Biochemist: Which surface does the minibinder cover on our target, UPF0102 protein A2365_01075 from the Parcubacteria group?

The target sequence is: MDGKKKKNNKKLGKIGEEMAEDFLKKKGYDVVDRNFRTKWGEIDLVCRKKDVIIFVEVKTRIGEKFGLPEDAFNKDKMFRLRRNADAYMAFNAKQFSSYKIEGVCIVMDERELDRARRIDHYEDLN

The starting binder is: MYEGLTPEERAIAEEGDFAAVIGLAIAVNRRAKEIGADEETRRRLKAVLREMFSTPITTLEEFLDFAERLLKILKEAEQ

Predicted structure:
Amino acid sequence: MDGKKKKNNKKLGKIGEEMAEDFLKKKGYDVVDRNFRTKWGEIDLVCRKKDVIIFVEVKTRIGEKFGLPEDAFNKDKMFRLRRNADAYMAFNAKQFSSYKIEGVCIVMDERELDRARRIDHYEDLN
Amino acid sequence: MYEGLTPEERAIAEEGDFAAVIGLAIAVNRRAKEIGADEETRRRLKAVLREMFSTPITTLEEFLDFAERLLKILKEAEQ
Repeated sequence: MDGKKKKNNKKLGKIGEEMAEDFLKKKGYDVVDRNFRTKWGEIDLVCRKKDVIIFVEVKTRIGEKFGLPEDAFNKDKMFRLRRNADAYMAFNAKQFSSYKIEGVCIVMDERELDRARRIDHYEDLN
Repeated sequence: MYEGLTPEERAIAEEGDFAAVIGLAIAVNRRAKEIGADEETRRRLKAVLREMFSTPITTLEEFLDFAERLLKILKEAEQ
């Protein structure tokens, strides 16, 4: 029986979010907010590119075992992300601006959990 | 608050709660812009809005308490 900590981890999620930030900055995104929380959920990263606000969900996983990012971006998750995006826009007085929802999946190396094997970017989730 | 509701009734109630809180936030931010609220006033408004977005609101009285707190800040800023 593997009693190993597969679940984990706030540390792994934080590392993955930092990797997603660096990746997005290299693609010309400005990261303007992090971990926006409400009673309706959380948005991992809030970015801007030109005049568009971009909400990014970050998924971190170990190895290729779960090669399908669709679970992170299924219909129910997208509904919650959209609701939290609307909340963010209202909170920051931007309800009349356009926004996009994107996803970043960080696939971590199984041996070196501070290294990404691959980063997948999904630019059209709304 | 949502106990005893069918899934459909629960979805309607949850959307109504969301809409009320978001509508108040929009109105408050619009008013702050109209009066030219300074940074301190905007910070105070955001603190109350953050609490409201983080707190379960189960009664009209709870909602109105948040609204009164926000309006007081706006009124003080106009003086």

Structural biologist: It covers a tryptophan-bearing loop and a neighboring helix that presents alanines and a phenylalanine. Every structure here, and every gain, loss or lack of change, is computed rather than measured.

Biochemist: The first step makes N29F, K46H and R50F in the binder. What do the original residues touch?

Structural biologist: N29 hydrogen-bonds to the backbone of target A90 and rests against A93. K46 and R50 lie against target F91, and K46 hydrogen-bonds to N92. The mutant is far less likely to bind, by the model. No reliable placement emerges, so lost hydrogen bonds are only a possible cause.

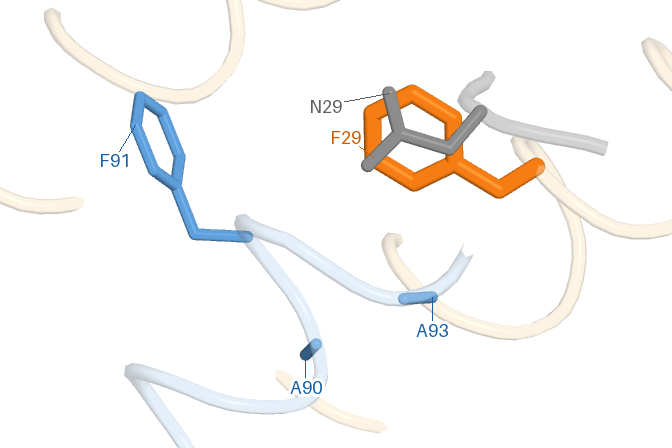
Binder mutation N29F is shown with the old side chain gray, the new one orange, and target A90, F91 and A93 blue. Dashes in these pictures mark polar contacts in a single prediction; only those that persist from model to model count as bonds in the text.

Biochemist: What about V21S with S54E?

Structural biologist: V21 sits against target W40, while S54 grazes target R37 and K39. The predicted effect is strongly negative, and the binder's position becomes uncertain. The two mutations' effects cannot be separated.

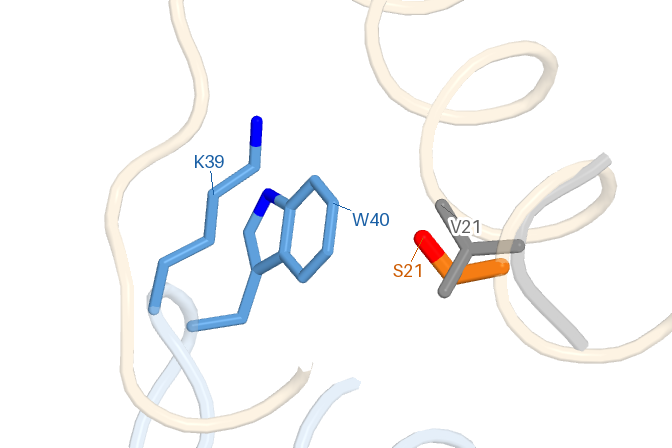
V21S is shown with target K39 and W40.

Biochemist: And K46L alone?

Structural biologist: K46 contacts target F91 and N92. The mutant is a much poorer predicted binder, with no trustworthy arrangement. Leucine can mimic lysine's nonpolar stem but not its polar tip, suggesting that the hydrogen bond to N92 matters.

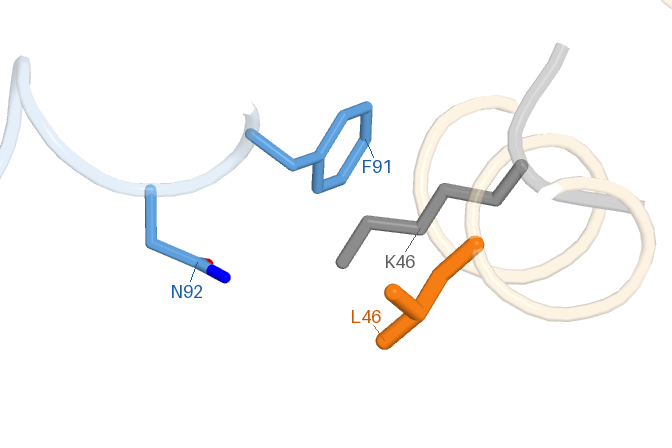
K46L is shown with target F91 and N92.

Biochemist: How do V21M and F53N fare?

Structural biologist: V21 touches target W40. F53 nestles among target T38, W40, A87 and F91, and its backbone hydrogen-bonds to that of K39. This design is predicted to bind far more weakly. Its contacts are unresolved, but small, polar asparagine probably fills that hydrophobic space poorly. The methionine may also contribute.

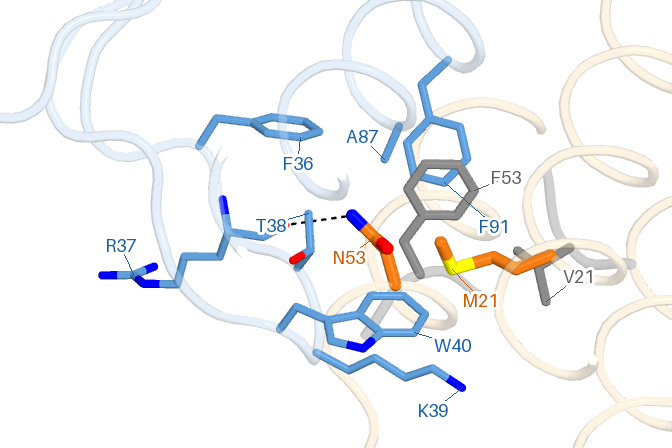
F53N and V21M are shown with target F36, R37, T38, K39, W40, A87 and F91.

Biochemist: What does I22V do?

Structural biologist: I22 reaches target W40, A87 and A90. The predicted effect is positive, making this the running best. Valine, one carbon smaller, touches only W40, and binder D17 gains a hydrogen bond to that tryptophan. Less bulk may let the helix settle differently.

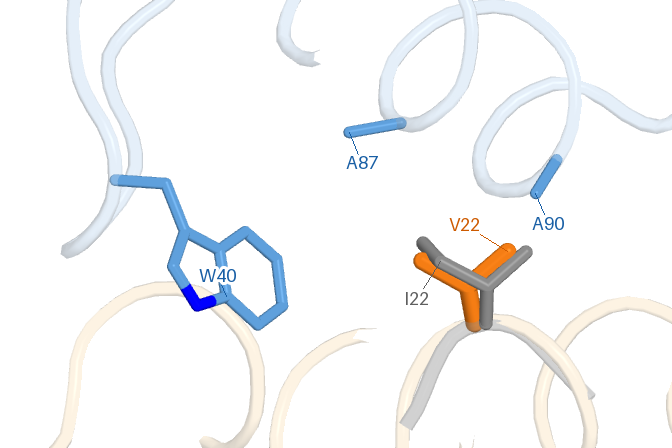
I22V is shown with target W40, A87 and A90.

Biochemist: Keeping V22, what about N29D and S54W?

Structural biologist: N29 bonds to the backbone of target A90 and touches A93, while S54 brushes target K39. Binding is much less likely, by the model, and no dependable complex appears. Aspartate cannot donate a hydrogen bond to a backbone carbonyl, and tryptophan might crowd the loop. Either could be responsible.

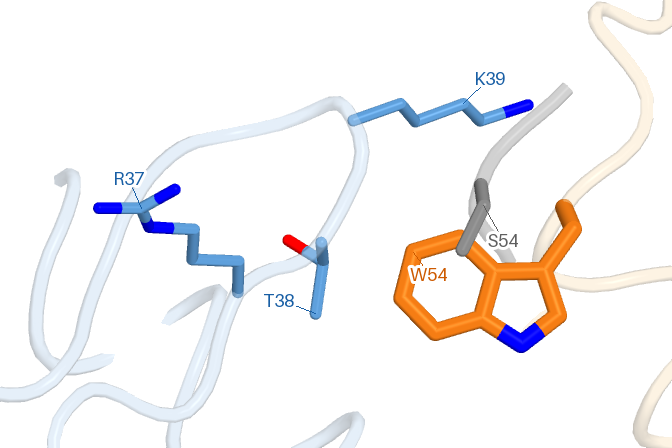
S54W is shown with target R37, T38 and K39.

Biochemist: And N29V, K46R and R50V together?

Structural biologist: N29 meets target A90 and A93, K46 meets target F91 and N92, and R50 also touches F91. The result is a far poorer predicted binder, without a credible placement. Valine's short, nonpolar side chain may suit neither position, though no single mutation is isolated.

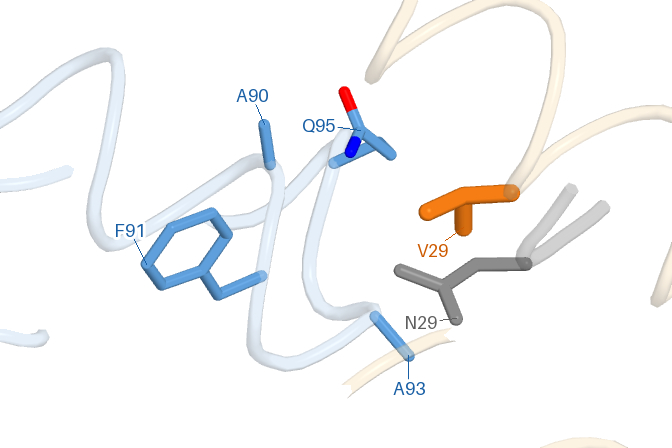
N29V is shown with target A90, F91, A93 and Q95.

Biochemist: The next step pairs Y2D with V22I. What happens?

Structural biologist: Y2 has no lasting target contact, and V22 touches target W40. The predicted effect is large and negative. Isoleucine regains target A87 and A90, while binder D17 loses its bond to W40. That fits the earlier preference for valine, although Y2D may contribute. Touching more residues need not help.

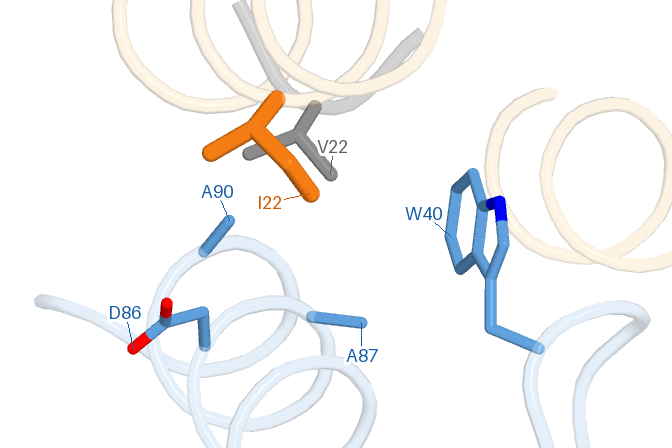
V22I is shown with target W40, D86, A87 and A90.

Biochemist: What about N29H with S54D?

Structural biologist: N29 again engages target A90 and A93, and S54 skims target K39. This is a better predicted binder and becomes the running best. H29 hydrogen-bonds to the backbones of both target A90 and F91 while still touching A93. D54 only grazes target R37, T38 and K39, and binder R50 gains a hydrogen bond to R37's backbone. Meanwhile, binder D17 loses its bond to target W40, V22 its packing there, and I26 its contact with target A90. The new backbone bonds may outweigh those losses, but neither mutation can be credited alone.

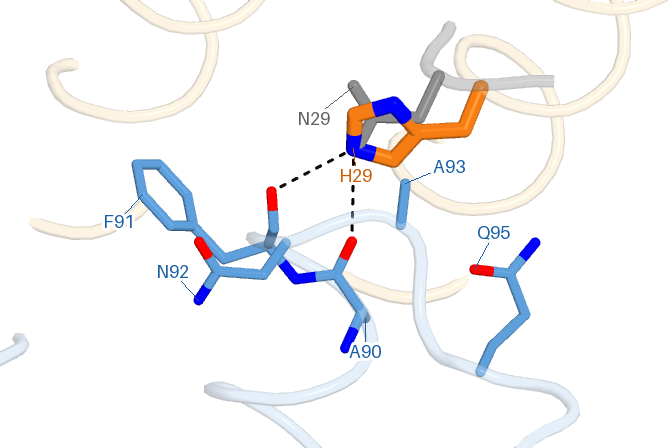
N29H is shown with target A90, F91, N92, A93 and Q95.

Biochemist: With those carried forward, what do A19K, L45I and D65E do?

Structural biologist: None of the original residues consistently touches the target. The design is predicted to bind more tightly, so all three mutations join the running best. The replacements make no steady contact either, but binder E14 now lies against target R83, D17 recovers its bond to target W40, and I26 returns to target A90. An indirect shift in the helices is plausible.

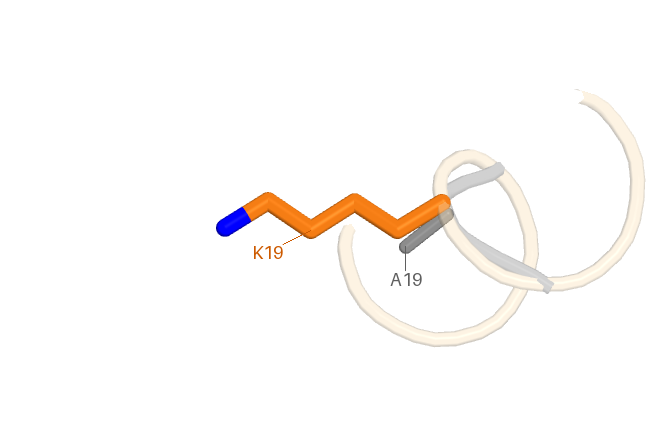
A19K is shown, with no target residue near enough to draw.

Biochemist: How about T6S and L49I?

Structural biologist: T6 lacks a stable target contact, while L49 leans on target F91. The mutant is less likely to bind, by the model. I49 still touches F91, but binder E14 loses its packing against target W40 and R83 and its salt bridge to R83, which may explain the decline.

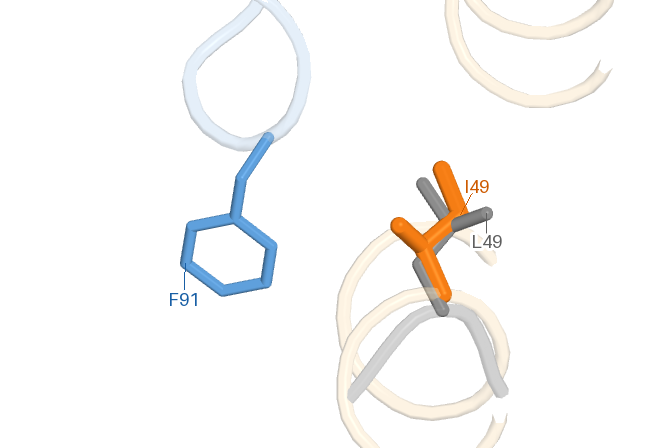
L49I is shown with target F91.

Biochemist: And L49I with R50Q and T58A?

Structural biologist: L49 and R50 both touch target F91, R50 also bonds to the backbone of target R37, and T58 has no regular partner on the target. Predicted binding is much weaker. I49 and Q50 keep touching F91, but the R37 bond disappears, perhaps because glutamine is shorter. The same E14 contacts also go.

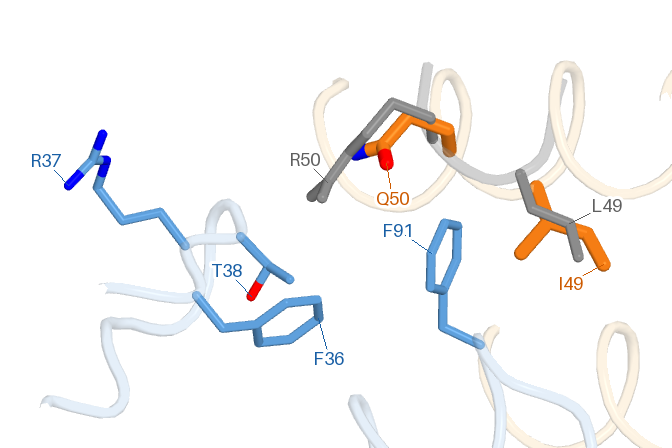
R50Q and L49I are shown with target F36, R37, T38 and F91.

Biochemist: What if V21S accompanies L49I and R50Q?

Structural biologist: V21 touches target W40, L49 and R50 touch target F91, and R50 bonds to target R37. Predicted binding is essentially unchanged, and the running best stays. S21 keeps the W40 contact and adds a hydrogen bond to target K39, while I49 and Q50 touch only F91. Binder D17 gains packing on K39 but loses its W40 bond, and binder F18 leaves target A87. E14 stops packing against target R83 yet retains the salt bridge. Serine's new bond may offset the losses, so V21S is not always harmful.

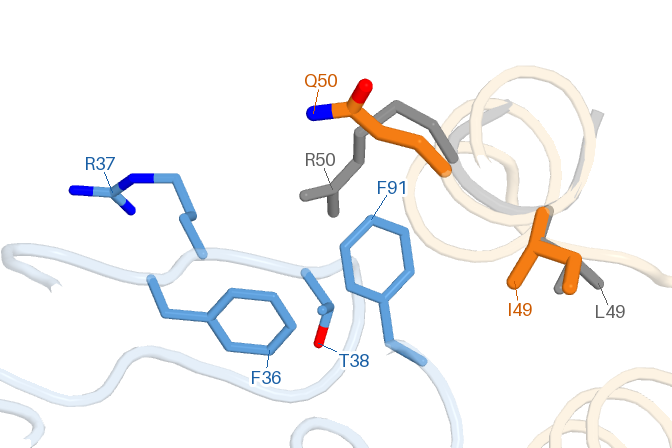
R50Q and L49I appear beside target F36, R37, T38 and F91.

Biochemist: What about just L49I and T58A?

Structural biologist: Of the original pair, only L49 steadily contacts the target, at F91. The predicted effect is negative. Isoleucine keeps that contact, but binder E14 again loses its hold on target W40 and R83, a possible cause.

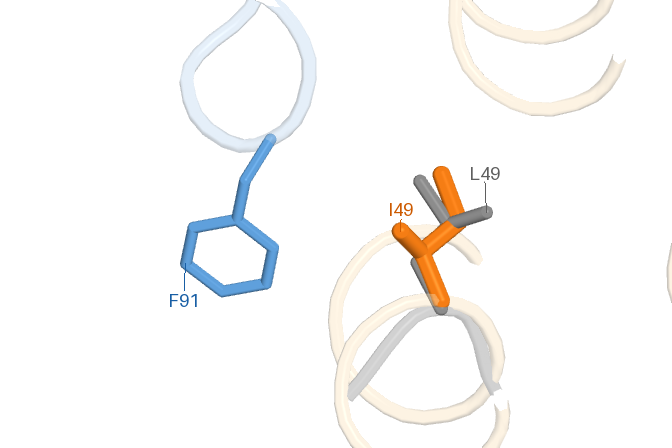
L49I appears beside target F91.

Biochemist: And L49I by itself?

Structural biologist: This changes only the leucine against target F91. It gives a much poorer predicted binder. The F91 contact survives, while the same E14 contacts vanish. Isoleucine branches nearer the backbone and may alter how the helix sits. The contacts do not explain why some combinations containing it fare better.

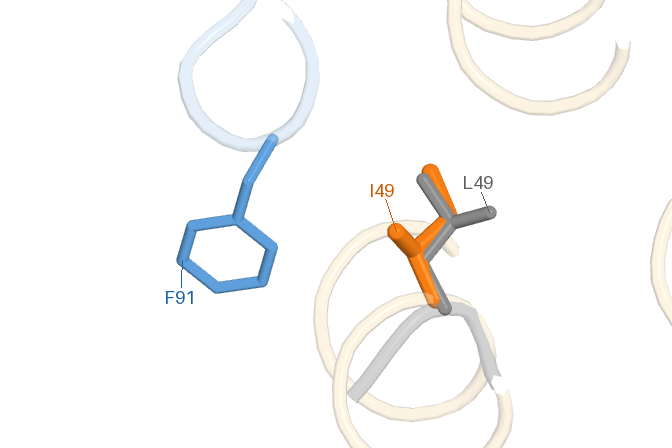
Target F91 is drawn with binder mutation L49I.

Biochemist: What does V28A do?

Structural biologist: V28 has no persistent target contact. The mutant is predicted to bind more weakly. Alanine makes none either, yet binder E14 loses target W40 and R83, possibly through altered packing within the binder.

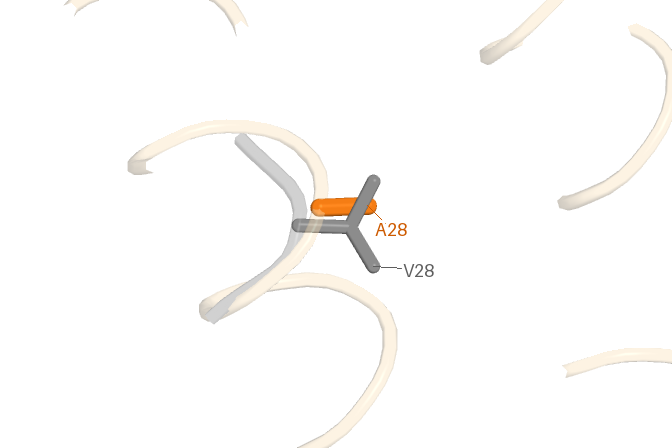
V28A is shown, with no target residue close enough to include.

Biochemist: Which design is best overall?

Structural biologist: The one carrying A19K, I22V, N29H, L45I, S54D and D65E. It is a far better predicted binder than the start, with a confidently modelled interface.

Its sequence is: MYEGLTPEERAIAEEGDFKAVVGLAIAVHRRAKEIGADEETRRRIKAVLREMFDTPITTLEEFLEFAERLLKILKEAEQ

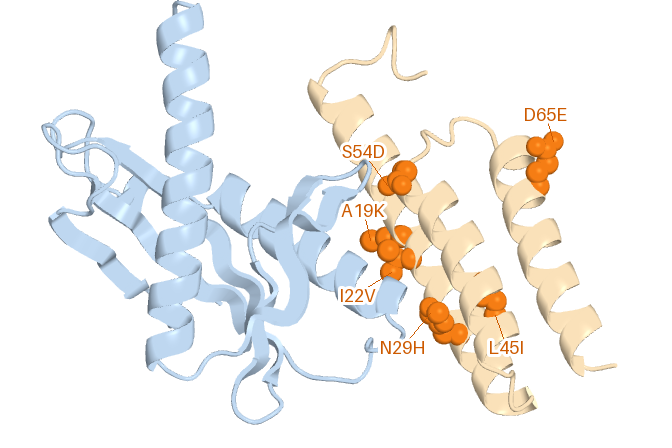
The final complex shows the target in pale blue, the binder in pale orange, and side chains changed from the start as orange spheres.

Biochemist: So what does this target want from a binder?

Structural biologist: The predictions favor a hydrophobic center, with aromatic F53 spanning target W40 and F91, binder F18, V21 and a compact V22 against W40, and leucine at 49 against F91.

Around it, they favor polar partners. Binder H29 bonds to the backbone of target A90 and F91, while long K46 and R50 lie against F91 and reach target N92 and R37, respectively. The binder's acidic E14 and E15 pair with target R83, and D17 with target K39 and W40.

They argue against leucine at 46 and isoleucine at 22 or 49 and, less certainly, against a small polar residue at 53 or a nonpolar or acidic one at 29. Positions outside the interface also deserve care, since mutations there can shift predicted binding either way.